# Minibinder variants against a peptidase C39 domain-containing protein

Target sequence: MGTMITKAVLSIFTATLCLAAAPAPAQTPQPFRSLKEIRERGVVMQQWESSCAAAAVATVLTYGFNDPVSERLAAARMLELTAPAKVKARGGFSLLDLQHFVTGRGYRGSAYQHLGFDDLRVFHAPIVPINQHGYNHYVVFNGVTGDRVLLADPAFGNRTLSIAGFTAVWMEGMAFVVTRPPSP

Starting binder sequence: MTIFDGNIATVSVPKTPTLKLVGVVNLDTGKLELYIGPMDDPDNLDPIQDKDDRYAATDAVLDFILGR

In silico complex, binder last:
């Protein structure tokens, strides 16, 4: 008992194969800006010398939680929560400033220290302090691919380090993690 | 241009040759007030209503506090 159902359907699909590849969407080529846009995709870039933490938290909320936050909004809000003179004298925002900001937006902010690398890997987009060539800086840890650590860097855009290279610059095993609180 | 009076910083940036945007920030509390007025008349300032002008004035204050 064979049924002849399968052979009638195949003829229909071949009639549509003449579809030419659609031309690429018309783009005005801007190679320098396009390369910059690729490097900066998914990263809120810092606009001020001391604002890397504001850009990092804006990156996490915008791309990690689908909550659009500009660096300007994050920075201005944290300056309302922490005295501008203190931020200016310190040369930037602290993890406590980040915690106040994200809590005010309905998130939970948790600060950790003395983490191992494998501890860090289980968090969603943790913000980590690094010291590279004497510069203290906040970046977003976006995971690992092969032997490369993926960073969203507010100063440079997307970049990578070896695991050993990251571990060498990672300050005190510290991380700041944003989560949604449990529903009441 | 930044002028200090105690813990109050007043940051000014030109908008046009004849108009300036002004941010007044309390360095202890973060209270921020944004004004527009003539370049050469410090007593003739109005609150900024325009959204883009408010952003530009806010950015001038952020330039001062955070460095740019």
């Amino acid at each position: 008992m064979g049924t002849m159902i399968t052979k009638a359907v195949l003829s229909i699909f071949t009639a549509t194969l003449c579809l030419a590849a659609a031309p690429a969407p018309a783009q005005t080529p801007q190679p320098f800006r396009s390369l910059k846009e690729i490097r900066e995709r998914g990263v809120v870039m810092q606009q001020w010398e001391s604002s890397c933490a504001a850009a990092a938290v804006a990156t996490v909320l915008t791309y990690g939680f689908n909550d659009p936050v500009s660096e300007r909004l994050a920075a201005a809000r944290m300056l309302e929560l922490t005295a501008p003179a203190k931020v200016k004298a310190r040369g930037g925002f602290s993890l406590l400033d980040l915690q106040h900001f994200v809590t005010g937006r309905g998130y939970r902010g948790s600060a950790y220290q003395h983490l191992g690398f494998d501890d860090l890997r289980v968090f969603h987009a943790p913000i980590v302090p690094i010291n590279q060539h004497g510069y203290n800086h906040y970046v977003v840890f976006n995971g690992v691919t092969g032997d490369r650590v993926l960073l969203a860097d507010p100063a440079f855009g997307n970049r990578t380090l070896s695991i050993a290279g990251f571990t060498a610059v990672w300050m005190e095993g510290m991380a700041f993690v944003v989560t949604r609180p449990p529903s009441p | 241009m930044t002028i200090f009076d105690g813990n109050i910083a007043t940051v000014s940036v030109p908008k046009t040759p004849t108009l300036k945007l002004v941010g007044v920030v309390n360095l202890d509390t973060g209270k921020l007030e944004l004004y527009i007025g003539p370049m050469d008349d410090p007593d003739n300032l109005d609150p900024i209503q325009d959204k883009d002008d408010r952003y530009a004035a806010t950015d001038a204050v952020l330039d001062f506090i955070l460095g740019r």

The target is a peptidase C39 domain-containing protein from Pseudomonadota, possibly a single domain of it. All structures and outcomes here are computed predictions, untested by experiment.

The site combines target loop residues (Trp48, Glu49, Ser50, Phe93) with helical ones (Arg72, Leu79, Pro84, Ala85, Lys88). The 68-residue binder meets it mainly through its C-terminal helix and tail. Every mutation is in the binder, and each variant is built on and compared with the incumbent, the best design so far.

## The helix end, tail and loop at position 27

L66F replaces Leu66, which ends the binder helix, rests against target Trp48, Ser50 and Phe93, and hydrogen-bonds through its backbone to target Glu49 and Ser50. Predicted binding goes down sharply. No reliable bound structure emerges, so contacts cannot explain the drop.

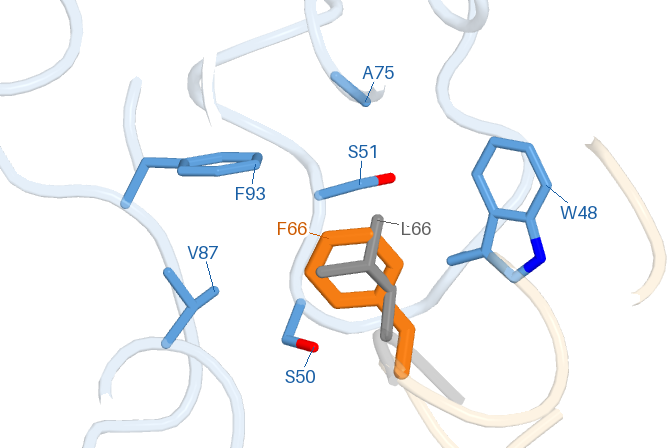
L66F, with the old side chain in gray, the new one in orange, and target residues including Trp48, Ser50 and Phe93 in blue. In every panel, a dashed line is a polar contact in that particular model; the text follows the consensus of the predictions, so the two can differ.

F64Y with L66F also alters binder Phe64, a helix residue that leans on target Lys88 and hydrogen-bonds to it through the backbone. The binding prediction is a large loss. The complex is uncertain, and since L66F alone does similarly, the effect of the added hydroxyl is unknown.

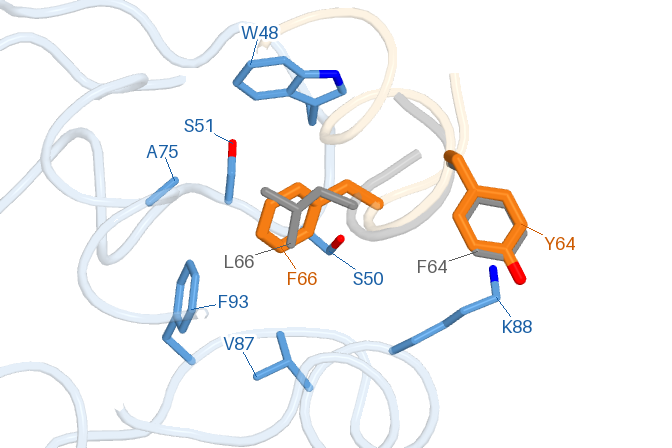
F64Y and L66F near target Trp48, Lys88 and Phe93.

L27V and R68E change binder Leu27, a loop residue with a backbone hydrogen bond to target Ala85, and binder Arg68, which lies against target Trp48. When both are applied, binding is expected to weaken. The binder has no dependable placement. Branching close to the loop backbone or charge reversal in the tail could be responsible.

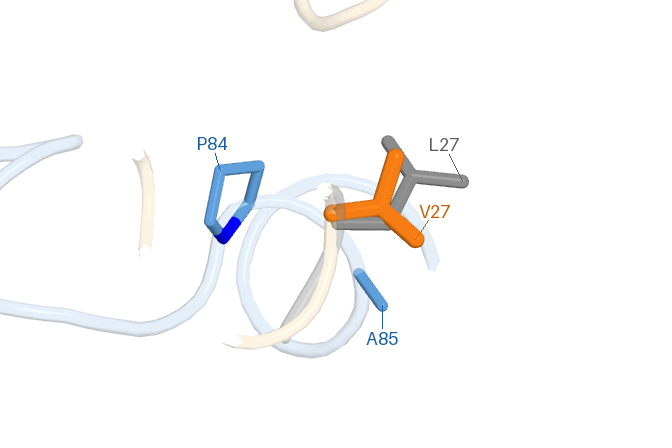
L27V beside target Pro84 and Ala85.

D63V and R68F make two neighbors of target Trp48 hydrophobic: binder Asp63, which hydrogen-bonds to it from the helix, and binder Arg68. The pair yields a much looser predicted binder. Its position is unresolved, but losing both charges may leave a partly exposed edge too greasy.

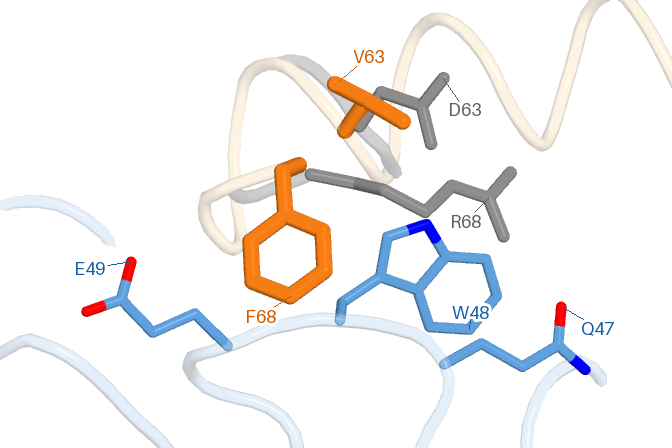
D63V and R68F with target Gln47, Trp48 and Glu49.

L27M changes the binder loop at target Ala85, while I65W enlarges binder Ile65, a helix residue nestled against target Leu79 and Pro84. Computed binding goes down. There are no trustworthy new contacts. The indole may be too bulky, though the methionine could also contribute.

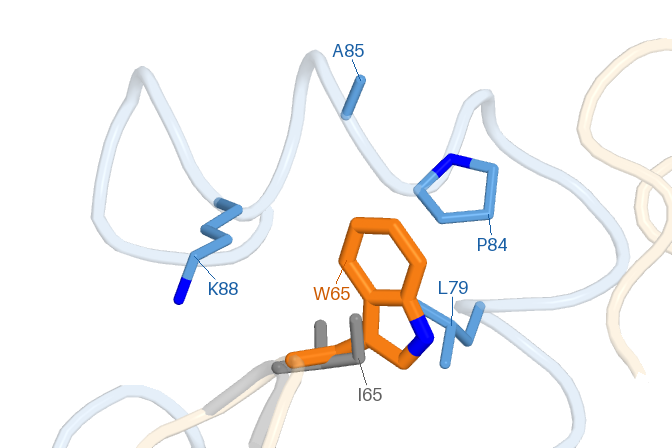
I65W among target Leu79, Pro84, Ala85 and Lys88.

L27I alters the same loop, and L66S puts a small polar side chain where binder Leu66 meets target Trp48 and Phe93. The prediction for binding is a heavy loss. No clear pose results. Serine plausibly leaves that aromatic pocket unfilled, although its effect is not isolated.

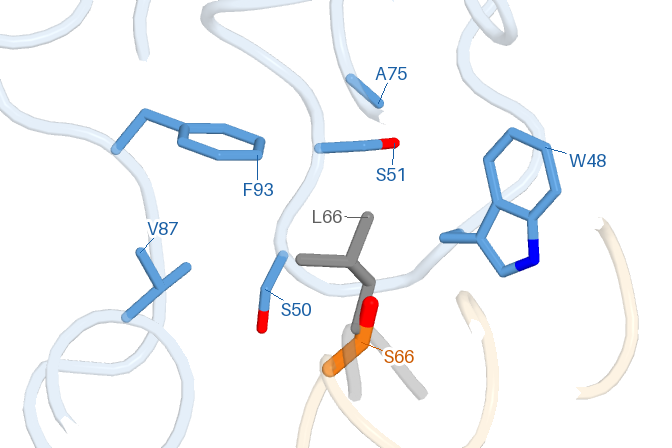
L66S, laid onto the earlier design's pose, near target Trp48, Ser50 and Phe93.

## The helix face toward target Trp48 and Arg72

D63E adds a methylene to binder Asp63, the hydrogen-bond partner of target Trp48. With this mutation, predicted binding should persist about unchanged. Binder Glu63 rests against the indole instead of hydrogen-bonding to it, apparently an even trade. The starting design remains the incumbent.

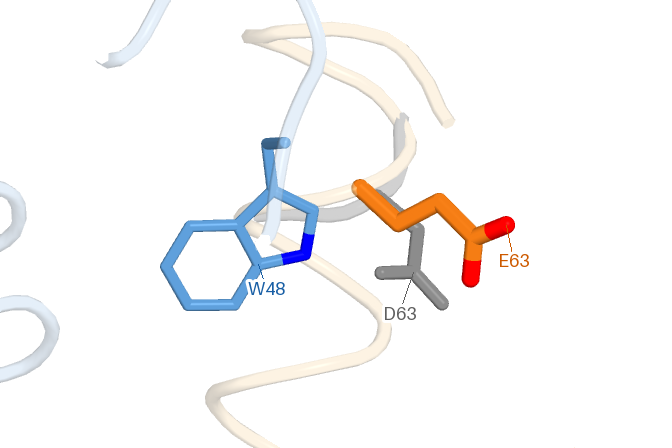
D63E beside target Trp48, with the old binder laid onto the new pose.

Y55D with D63E adds a change at binder Tyr55, which lies against target Arg72 earlier in the helix. Together they yield a tighter predicted binder, and both carry forward in the new incumbent. Binder Asp55 keeps the contact with target Arg72 and adds a salt bridge. Target Trp48 now meets binder Glu63 through packing and loses touch with binder Arg68. Because D63E alone is neutral, the gain probably comes from Y55D, whose carboxylate complements the positive arginine.

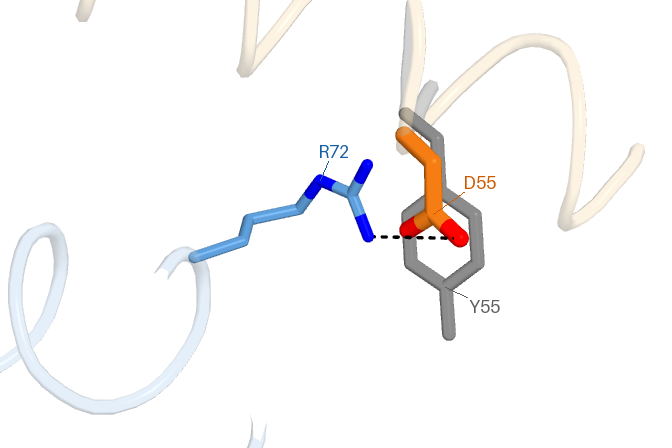
Y55D beside target Arg72.

## The surface around target Leu79 and Pro84

I65W, now without L27M, replaces the binder isoleucine that touches target Leu79 and Pro84. Modelled binding falls steeply. The binder again lacks a reliable pose, and both variants carrying this tryptophan suggest limited room for a large, rigid ring.

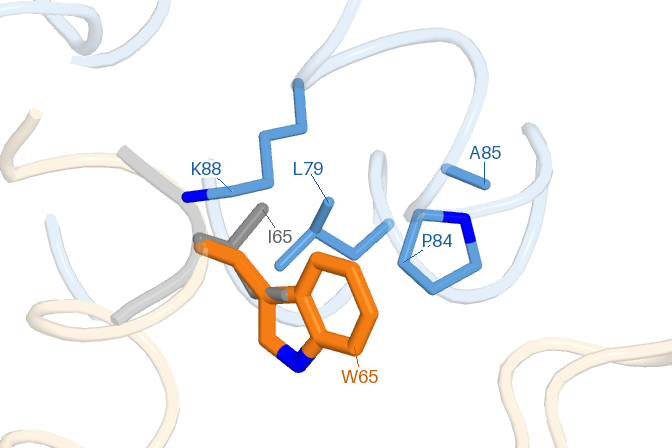
I65W with target Leu79, Pro84, Ala85 and Lys88.

N26W replaces Asn26, which sits in the binder's third strand and only grazes target Pro84. The computed binding call is a large loss. The tryptophan also makes only glancing contact with that proline, so the contacts do not explain the result.

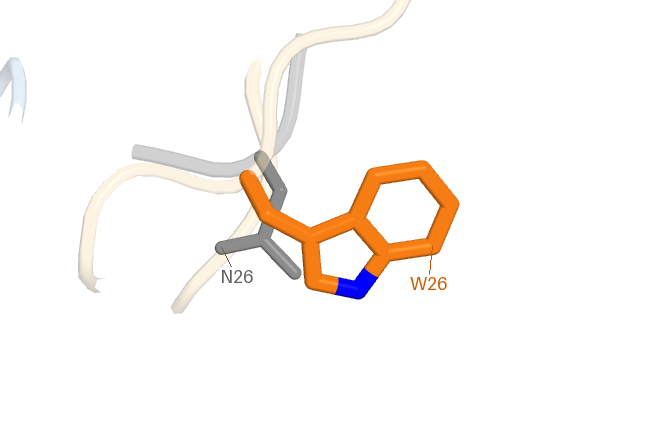
N26W, with no target residue close enough to be drawn.

G30L adds a side chain at Gly30 in the binder's fourth strand, just within reach of target Leu79, Glu80 and Pro84. When it is applied, binding is expected to weaken greatly. No convincing complex forms. Glycine may allow a close approach here, or a backbone shape that leucine adopts poorly.

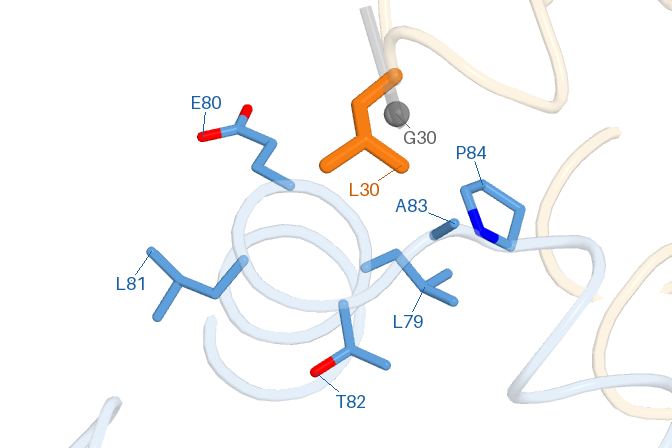
G30L facing the target stretch from Leu79 to Pro84.

## The pocket at target Phe93 and its flanks

L66F is now made with Y55D and D63E present, replacing the leucine against target Trp48, Ser50 and Phe93. Applied to this incumbent, it yields a tighter predicted binder and carries forward. Binder Phe66 keeps those neighbors and also reaches target Ser51, Leu79 and Val87, suggesting that it fills the pocket more completely. Its backbone still bonds to target Ser50, though not to Glu49 in this structure, and binder Ile65 loses contact with target Pro84.

The same mutation is strongly unfavorable in the starting design. Perhaps the added salt bridge steadies the helix enough to seat the ring. Whatever the cause, a mutation's outcome can depend on the rest of the sequence.

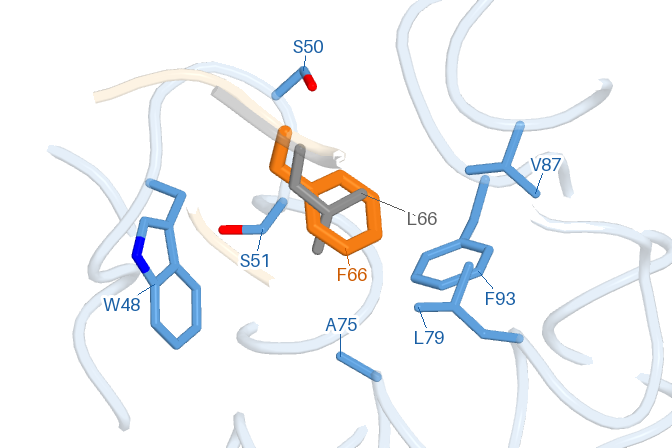
L66F among target Trp48, Ser50, Ser51, Leu79, Val87 and Phe93.

D59I replaces binder Asp59, which touches target Trp48 and forms a salt bridge with target Arg72, while F64V removes the binder's ring beside target Lys88. Predicted binding goes far down. The pose is uncertain, and the lost charge pair, reduced packing or two β-branched residues in a helix could each be the cause.

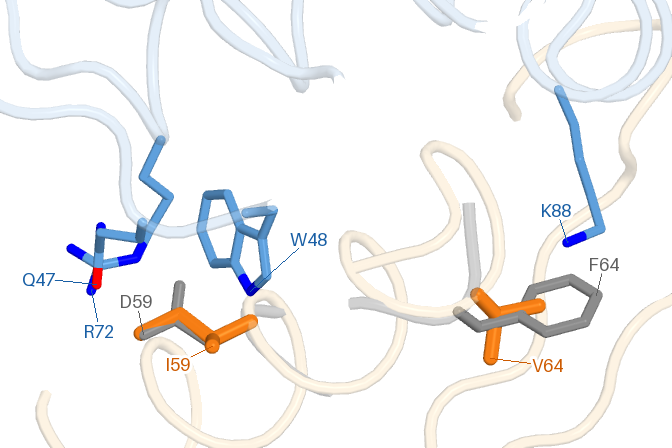
D59I and F64V, laid onto the earlier design's pose, with target Trp48, Arg72 and Lys88.

## The binder strands

V24K and V25L both lie in the binder's third strand, where Val24 has no consistent target contact and Val25 only brushes target Pro84. The binding prediction is a gain, and both join the incumbent. Binder Leu25 now sits against target Pro84, binder Lys24 still has no regular partner, and binder Ile65 picks up target Lys88. Leucine's longer reach is a plausible explanation, but neither mutation is tested alone.

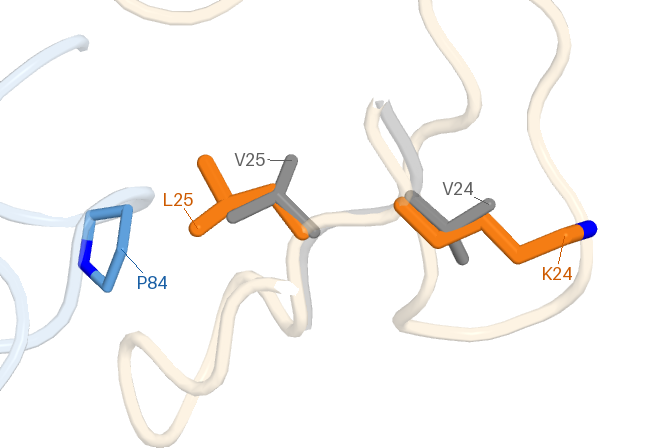
V24K and V25L with target Pro84.

G30I enlarges the binder glycine near target Leu79, Glu80 and Pro84, and E63F replaces the binder glutamate against target Trp48. With both applied, modelled binding should weaken severely. No firm placement is found. The result echoes earlier variants that add bulk at binder position 30 or remove the acid at 63, and either could matter.

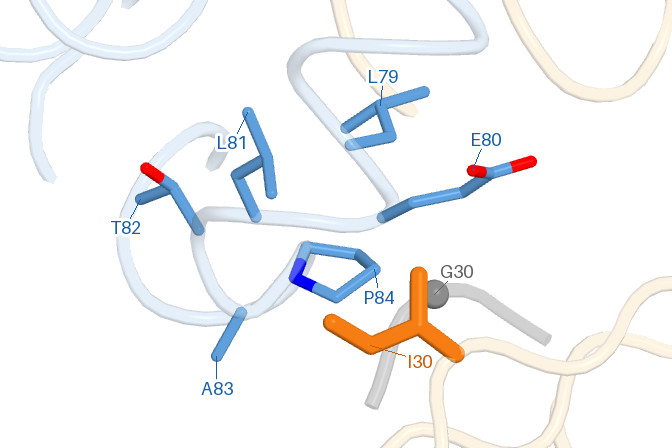
G30I facing target Leu79 through Pro84.

## The last turn of the helix

F64E and F66R put charges in place of binder Phe64, beside target Lys88, and binder Phe66, in the pocket lined by target Trp48 and Phe93. They yield a far looser predicted binder. Without a reliable pose there is no evidence of a new salt bridge to the lysine. Losing aromatic packing and burying an arginine are both likely costs.

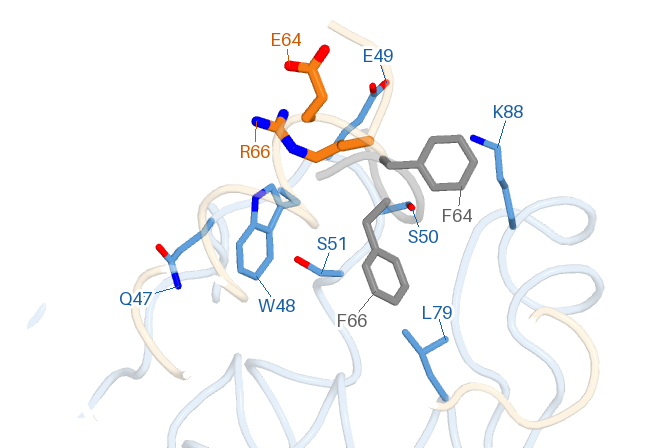
F64E and F66R, laid onto the earlier design's pose, near target Trp48, Ser50, Leu79 and Lys88.

E63V removes the binder's acid at target Trp48, and I65H replaces the binder isoleucine against target Leu79 and Lys88. Computed binding drops a long way. The new contacts cannot be established, but valine may suit the helix poorly, and histidine may be too polar for its nonpolar surroundings.

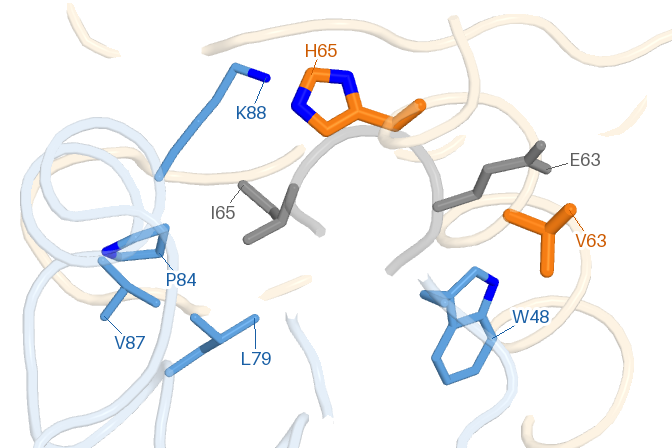
E63V and I65H, laid onto the earlier design's pose, with target Trp48, Leu79 and Lys88.

## The whole interface

The best design carries V24K, V25L, Y55D, D63E and L66F. Its predicted binding is far better than the starting design's, and its interface is modelled with confidence.

Final binder sequence: MTIFDGNIATVSVPKTPTLKLVGKLNLDTGKLELYIGPMDDPDNLDPIQDKDDRDAATDAVLEFIFGR

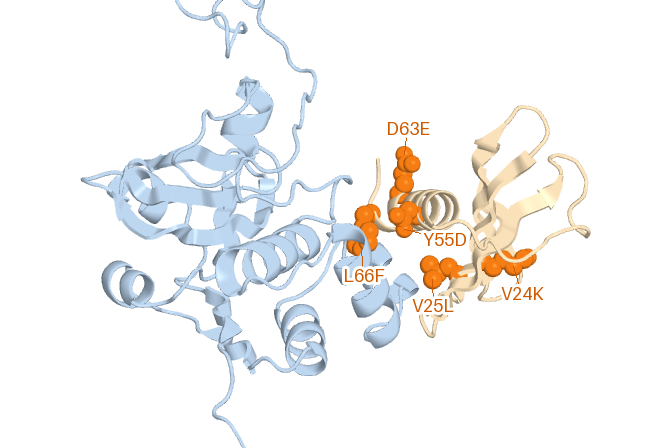
The final complex, with the target in pale blue, the binder in pale orange, and side chains that differ from the start as orange spheres.

The predictions favor a binder helix that offers acids first and hydrophobic side chains at its end. Binder Asp55 and Asp59 pair with target Arg72, supported by packing from binder Thr58 and Leu62, and either acid at binder position 63 suits target Trp48. With Asp55 and Glu63 present, the binder does better with phenylalanine than leucine at 66, where the backbone, with that of Gly67, bonds to the target's Glu49–Ser50 loop. Binder Phe64 and Ile65 supply aromatic and compact aliphatic packing around target Lys88 and Leu79. Binder Leu25, favored together with Lys24, covers target Pro84, while the backbone of binder Leu27 holds target Ala85.

In the binder, the predictions disfavor tryptophan at 26 or 65 and bulky replacements for Gly30. On the weaker evidence of paired mutations, they also argue against polar or charged residues at 64 through 66, and against trading the acids at 59 and 63 for hydrophobic side chains.